Target, a DUF1735 domain-containing protein from an unclassified Lutibacter: MRYLKYISIFLISFLIKSCTKDVDFDQIDDASIKTEYISTLVYFNLTATNFLDEFNNEITSIGDIIDAPISDESQDYLEKIEFTIITENSFDRDFLVQIAFFDKNNTLIYTLQPDVYIPANTTTLTTIIEIPETDIDVIYNTEYFGFILSLLPSSDGSVISNSDTSTLNLKSSAKLFFNFRKI

Starting minibinder, 71 residues: DDDEEDEEEEILEKAIRIFKKIDESQKRRKSGGGDGFAYEEDESQSEALKELIQALEELLERKREKKARRA

Predicted complex (target, then binder):
């Protein structure tokens, strides 16, 4: 009878430990909580027709805006952001990706530097861009987050053919570094 | 000592609100789409965020229970 109580307590304790291991609470010290969160952002897989209008003229800029609010409360605790952008480009053309931050009024606050350059004929290319703690205040009041993809001019004046089978793939994520320290 | 515990509780409440807002933002991204753009959530990251929120809520509840027992 007593053994069943102890077995149950042991099993509950084991399950509680398992649930908390996936978060970094073992690192809490001196009234501070540090955590990292990775948010996936944008994924696209584009083909030649994405860069051509109905008359086969090149569309040199395409973009999208996503919700990415940085709340007033986050401003005290967000230390830095690390963006990871993974691209694969089989086009014989270069591309540029710009990442922009907008407030609730759709006013441009900040453009992430440097721009992400995607060379022609590249396999997997990983670009990592940081907004460090010293600069993190530039993105305060962010409500929206924009990706702007530009097709750069060809070196020889050629245009993308609608029969081109090349692709441009992009995956992106942001790692947010929070420190919930006592002030 | 009571002031320090009240500050810690307030910080945890803010952290929970911050991560819940991040979760809501990610859900809006899933329902939205643009020209040639897509959003694909990694299920392991979505579960990790929910587990983080739950762990913070459990820590907050333990602090509140400890405070209530002293009062």
């Amino acid at each position: 009878m007593r053994y069943l109580k102890y077995i149950s307590i042991f099993l509950i304790s084991f399950l509680i430990k398992s649930c908390t291991k996936d978060v970094d609470f073992d690192q809490i010290d001196d009234a501070s909580i540090k955590t990292e969160y990775i948010s996936t952002l944008v994924y696209f897989n584009l083909t030649a027709t994405n860069f051509l209008d109905e008359f086969n003229n090149e569309i040199t800029s395409i973009g999208d805006i996503i919700d990415a609010p940085i709340s007033d409360e986050s401003q005290d605790y967000l230390e830095k952001i690390e963006f990871t952008i993974i691209t694969e480009n089989s086009f014989d053309r270069d591309f540029l990706v710009q990442i922009a931050f907008f407030d609730k009024n759709n006013t441009l606050i900040y453009t992430l530097q440097p721009d992400v350059y995607i060379p022609a004929n590249t396999t997997t290319l990983t670009t990592i861009i940081e907004i460090p703690e010293t600069d993190i205040d530039v993105i305060y009041n962010t409500e929206y987050f924009g990706f702007i993809l530009s097709l750069l001019p060809s070196s020889d004046g050629s245009v993308i053919s609608n029969s081109d089978t090349s692709t441009l793939n992009l995956k992106s994520s942001a790692k947010l570094f929070f420190n919930f320290r006592k002030i | 000592d009571d002031d320090e515990e009240d500050e810690e509780e307030e910080i945890l409440e803010k952290a929970i609100r911050i991560f819940k807002k991040i979760d809501e933002s990610q859900k809006r991204r899933k329902s939205g789409g643009g020209d040639g753009f897509a959003y694909e959530e990694d299920e392991s990251q979505s579960e990790a965020l929910k587990e983080l929120i739950q762990a913070l809520e459990e820590l907050l509840e333990r602090k509140r229970e400890k405070k209530a027992r002293r009062a």

The site centers on target strands bearing Y37, Y43, F44, F178 and F180, flanked by helical residues such as A31, E73 and Y77. The binder has two helices joined by a loop, and its starting sequence has no confident pose. Every structure and effect here comes from prediction, with no experimental confirmation. Each mutant is built on, and compared with, the best design so far, called the template.

What do I18→N and L52→Q do? Predicted affinity is about unchanged, so the template stays. Each helix trades a hydrophobic side chain for an amide, but neither design docks confidently enough to read contacts.

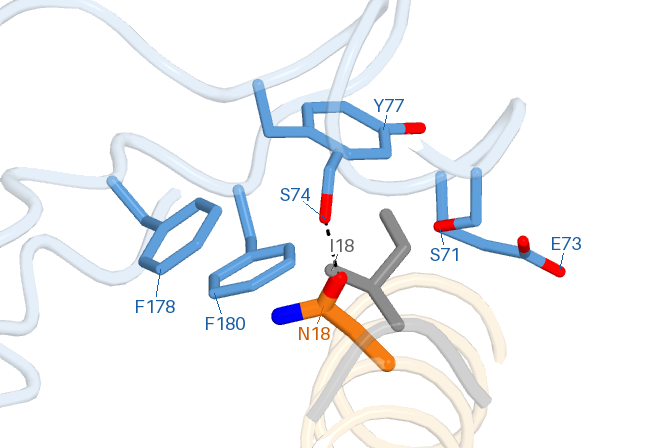
Binder I18→N near target E73, Y77 and F180, with the old side chain gray, the new one orange and target residues blue. Throughout, dashed lines are the polar contacts of just the one model drawn; the text counts only contacts that most of the models share.

How about I11→T, F19→R, F37→Y and E51→M? This mutant is inferior by the score and is dropped. The first helix loses two hydrophobic side chains, but with no reliable pose, the cause stays open.

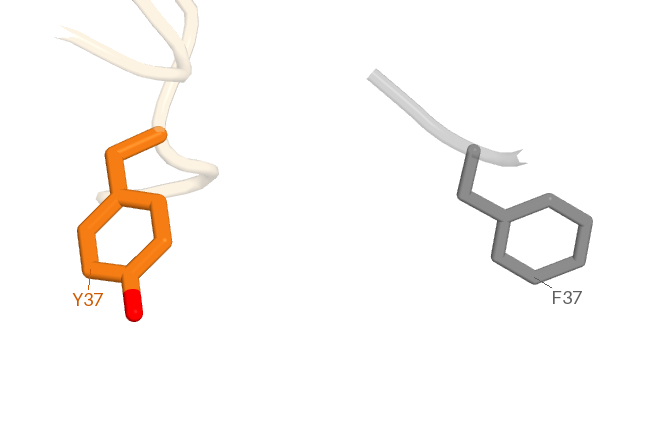
Binder F37→Y in overlaid designs, with no target residue close enough to draw.

What happens with F19→I and R29→T? The pair is predicted to impair binding and is set aside. Both put β-branched residues, generally poor helix formers, into the first helix, though there is still no dependable pose to explain the result.

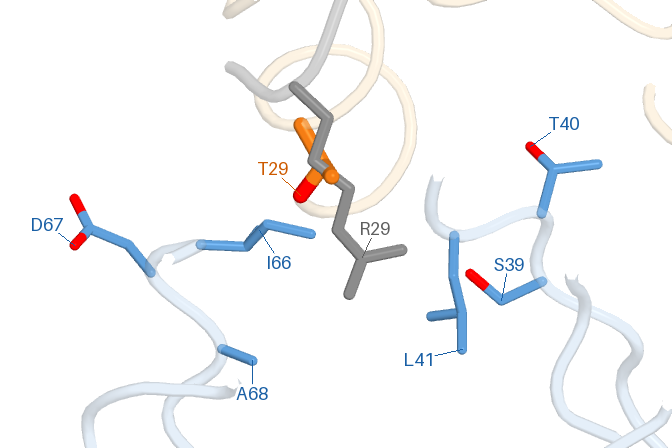
Binder R29→T near target S39, T40 and D67.

What comes of E8→M, I22→M and K66→E? Predicted affinity increases, and this becomes the template. A confident pose emerges, with binder M8 against target I28 and I33, and binder M22 against target Y37. Binder E66 makes no lasting contact. Flexible, nonpolar methionines plausibly help seat the first helix, though no mutation is tested alone.

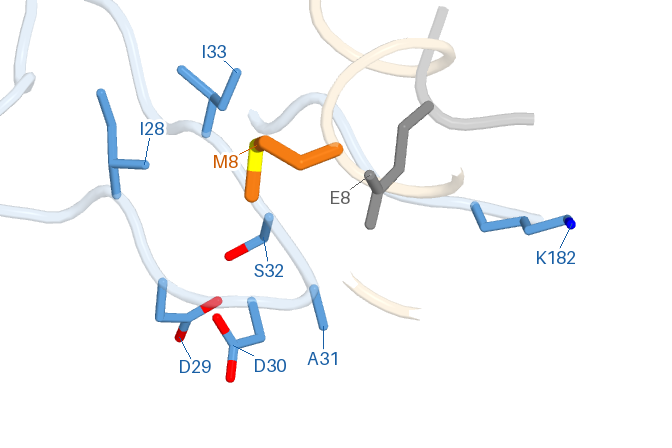
Binder E8→M near target I28, A31 and I33.

How do K14→T and A38→G fare? The mutant is superior by the score and is carried forward. Binder T14 still rests on target Y77, without lysine's hydrogen bond. In the loop, where alanine made no steady contact, G38 forms a backbone-to-backbone hydrogen bond with target Y43, perhaps thanks to glycine's freedom to bend. The pose also shifts: binder R29 now hydrogen-bonds to the backbone of target T40, and binder Q45 to target Y37 and the I38 backbone.

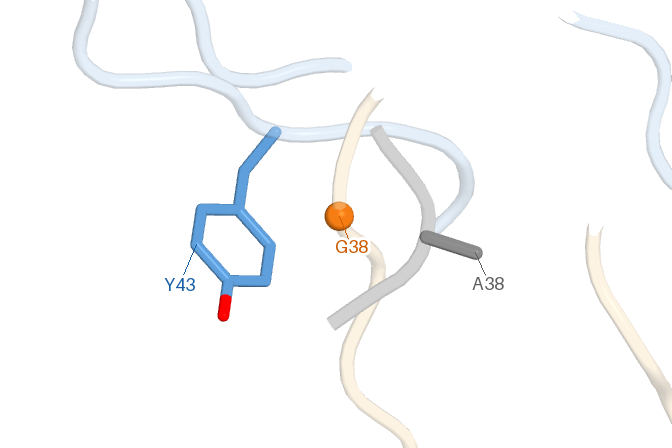
Binder A38→G beside target Y43.

Do Q26→V and F37→M make a difference? Predicted affinity holds about level, and the template stands. Valine gives up glutamine's hydrogen bonds to target Y37 and S39. Methionine keeps the loop against target F44, I62, G63 and D64 but loses F147 and L149. These contacts don't explain why the losses cost so little.

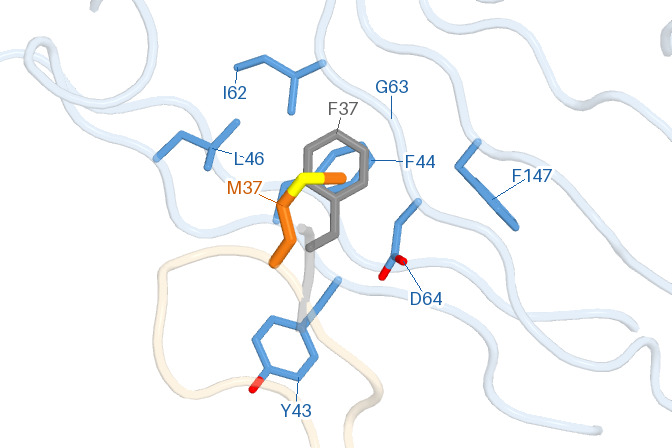
Binder F37→M near target F44, I62, D64 and F147.

What about F37→H, L49→F and L59→K? Predicted affinity decreases, so none is kept. Histidine hydrogen-bonds to target D64 and still touches F44, but leaves I62, G63, F147 and L149. A polar ring may suit this largely nonpolar patch poorly. The other mutations could also contribute: binder F49 puts more bulk on target Y37, and K59 loses leucine's faint touch on target I28. Nearby, binder Q45 loses its hydrogen bond to target Y37.

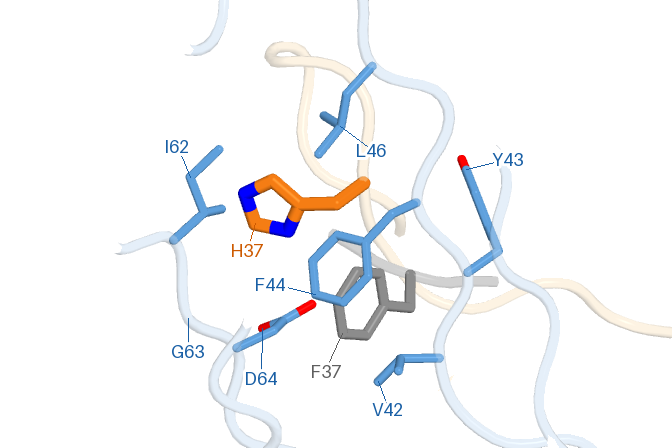
Binder F37→H near target F44, I62 and D64.

Where do I11→N and A55→S lead? They are predicted to improve binding, giving a new template. Isoleucine lay against target A31, I33, F180 and R181. Asparagine keeps the last two and hydrogen-bonds to the A31 backbone, suggesting that this spot welcomes a small polar partner. Binder position 55 has no steady contact either way, though its share cannot be separated.

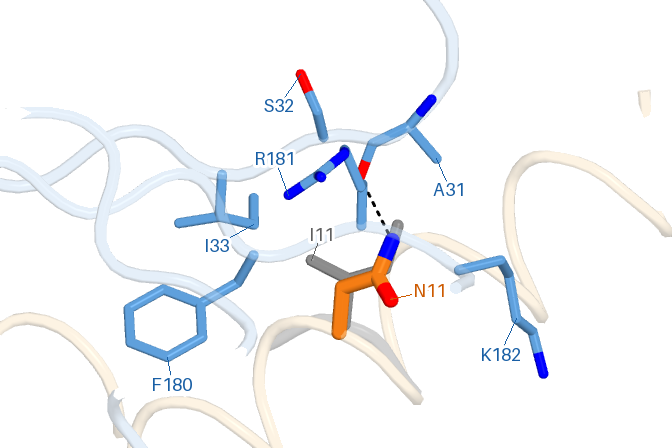
Binder I11→N near target A31, F180 and R181.

What follows from E7→N, M8→W and F37→H? Predicted affinity decreases sharply, and the mutant is discarded. No confident pose survives. In the template, binder E7 and M8 lie on target A31, and binder F37 on the F44 patch. Tryptophan may crowd the first site, or histidine may again be too polar for the second.

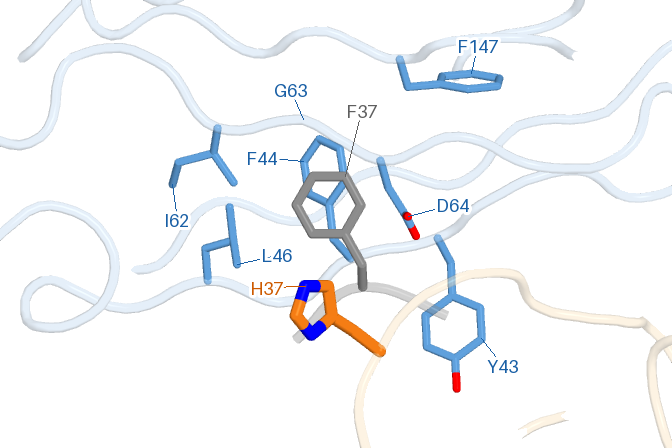
Binder F37→H laid over the template pose, near target F44, I62 and D64.

How does the binder take Q26→D and L49→A? Predicted affinity increases, and both mutations stay. Glutamine was hydrogen-bonding only to target Y37, whereas aspartate's short carboxylate engages both Y37 and S39. Alanine still touches target Y37, and its smaller size may let the helices settle. Binder T14 also gains target F180, and binder M22 gains target L176.

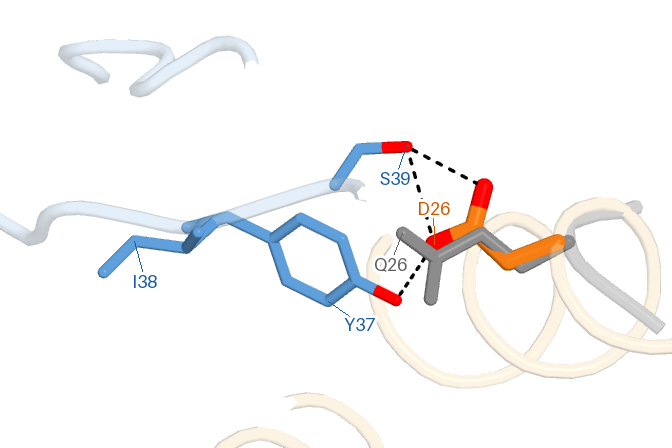
Binder Q26→D in overlaid designs, near target Y37, I38 and S39.

What is the effect of I18→P, F19→Q, L52→R and L56→M? The mutant is far inferior by the score and is dropped. The binder no longer docks confidently. Its I18 had packed against target E73, S74, Y77 and F180, and its F19 against target T35, Y37, F178 and F180. Binder L52 lay on target Y37, while L56 only grazed target T35. Proline, which disrupts helical hydrogen bonding, is a likely but unproven cause.

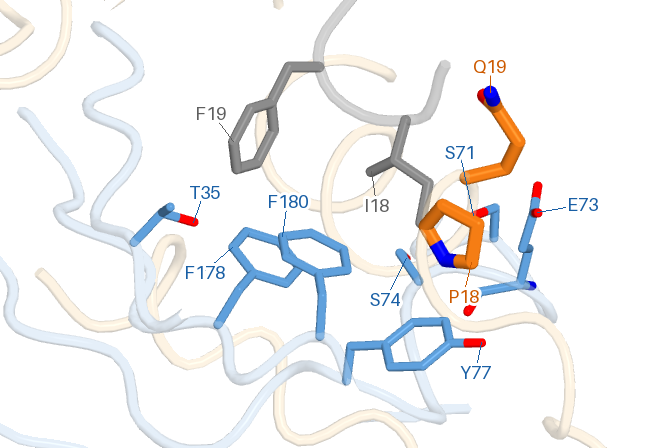
Binder I18→P and F19→Q laid over the template pose, near target Y37, Y77, F178 and F180.

Does anything change with E4→L and D23→F? The score hardly moves, and the template remains. Leucine settles on target D30 and A31, which glutamate only brushed. Binder position 23 hydrogen-bonds to target Y37 through its backbone, so the bond survives the swap.

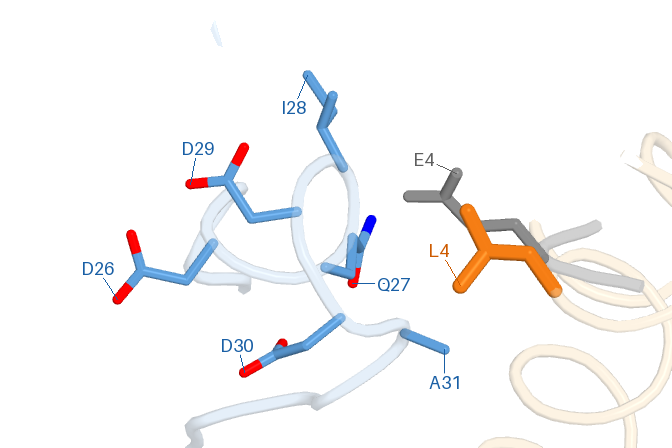
Binder E4→L near target D30 and A31.

And S25→F with L52→E? Predicted affinity stays much the same, so neither is adopted. Phenylalanine reaches target D67 and P69, where serine had no steady partner. Glutamate exchanges leucine's packing on target Y37 for a hydrogen bond to T35. Lost contacts, including binder M22 with target L176, may offset the gains.

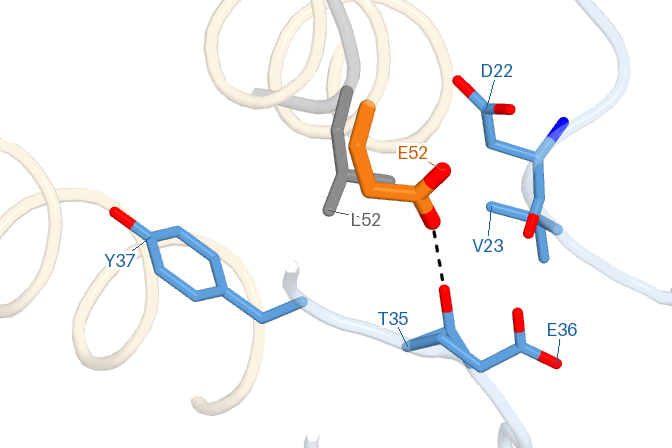
Binder L52→E near target T35, E36 and Y37.

What do E5→L, D23→F, L59→Q and K63→V bring? Together they are predicted to improve binding and become the template. The contacts don't explain why. Binder positions 5, 59 and 63 have no steady target partner before or after, F23 keeps the same backbone bond, and N11 loses touch with target I33.

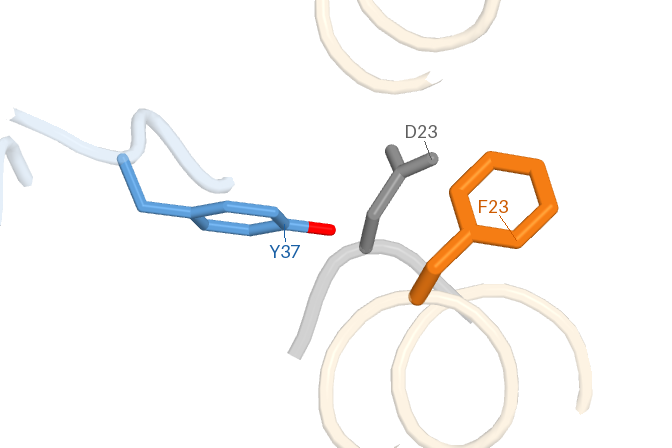
Binder D23→F beside target Y37.

How do E7→K, F19→Q and E40→Q turn out? They are about neutral by the score and are not kept. Lysine loses target K182 and only skims A31. Binder Q19 retains target Y37 and F180 but loses T35 and F178, while binder Q40 stays on target Y43. A new salt bridge from binder E10 to target K182, and bonds from the binder's G32 backbone to target D64 and I65, may compensate. Evidently F19→Q need not destroy the pose.

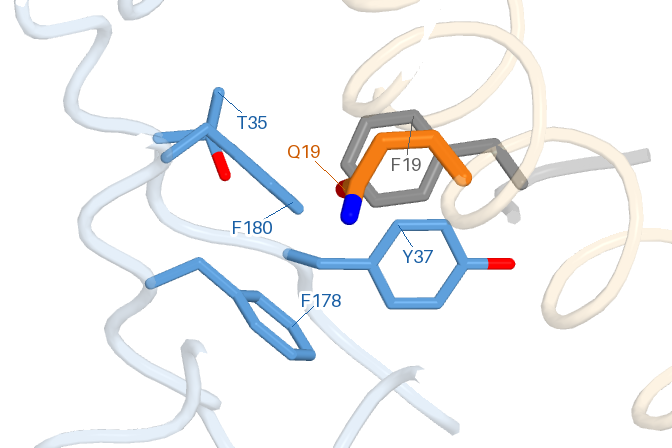
Binder F19→Q near target T35, Y37, F178 and F180.

What results from F37→P and E47→L? Predicted affinity is essentially level, leaving the template in place. Proline abandons target F44, L46, I62, G63 and D64 and just grazes Y43. Binder position 47 stays clear of the target. The contacts don't explain this tolerance, but it suggests that filling the F44 patch is optional.

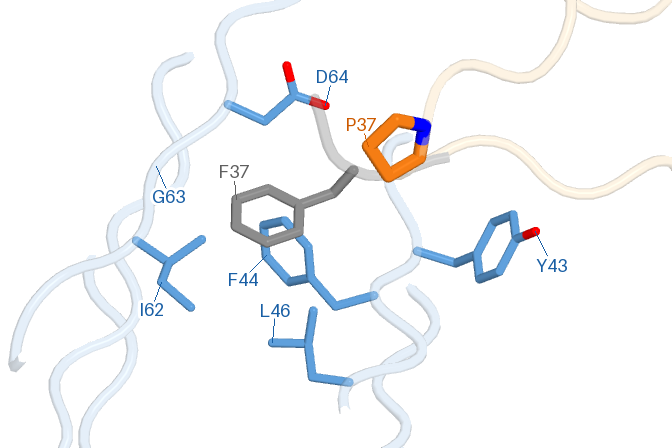
Binder F37→P near target Y43, F44, I62 and D64.

The best design is the template that took on E5→L, D23→F, L59→Q and K63→V. It is far superior to the start by the score, with a confident predicted interface: DDDELDEMEENLETAIRIFKKMFESDKRRKSGGGDGFGYEEDESQSEAAKELIQSLEEQLERVREEKARRA

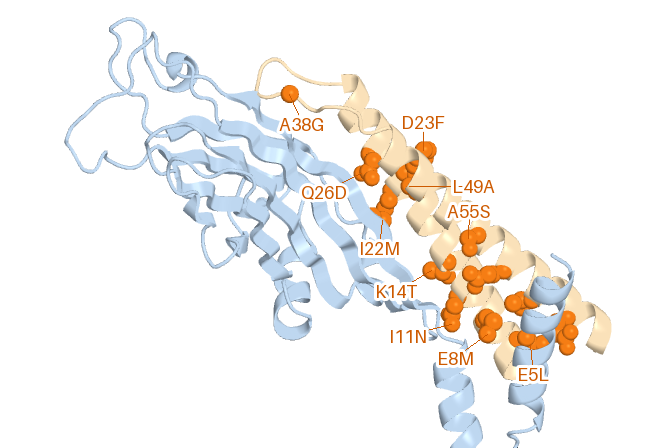
The final complex, with the target pale blue, the binder pale orange and side chains that differ from the start as orange spheres.

The predictions favor an intact first helix laid across the target's aromatic residues. Nonpolar side chains at binder positions 18, 19 and 22 cover target Y77, F180, F178 and Y37, although glutamine is tolerated at 19. Polar partners surround them: binder N11 for the backbone of target A31, binder R17 and K21 for salt bridges to target E73, and binder D26 for target Y37 and S39. Methionine at binder position 8 meets target A31.

In the loop, the predictions favor glycine at 38, pairing with the backbone of target Y43, and a nonpolar residue at 37, which need not be aromatic. On the second helix, binder Q45 hydrogen-bonds to target T40, and a small A49 suits target Y37. They argue against proline at binder position 18, histidine at 37 and perhaps tryptophan at 8. Because every mutant combined several mutations, each single preference remains an inference.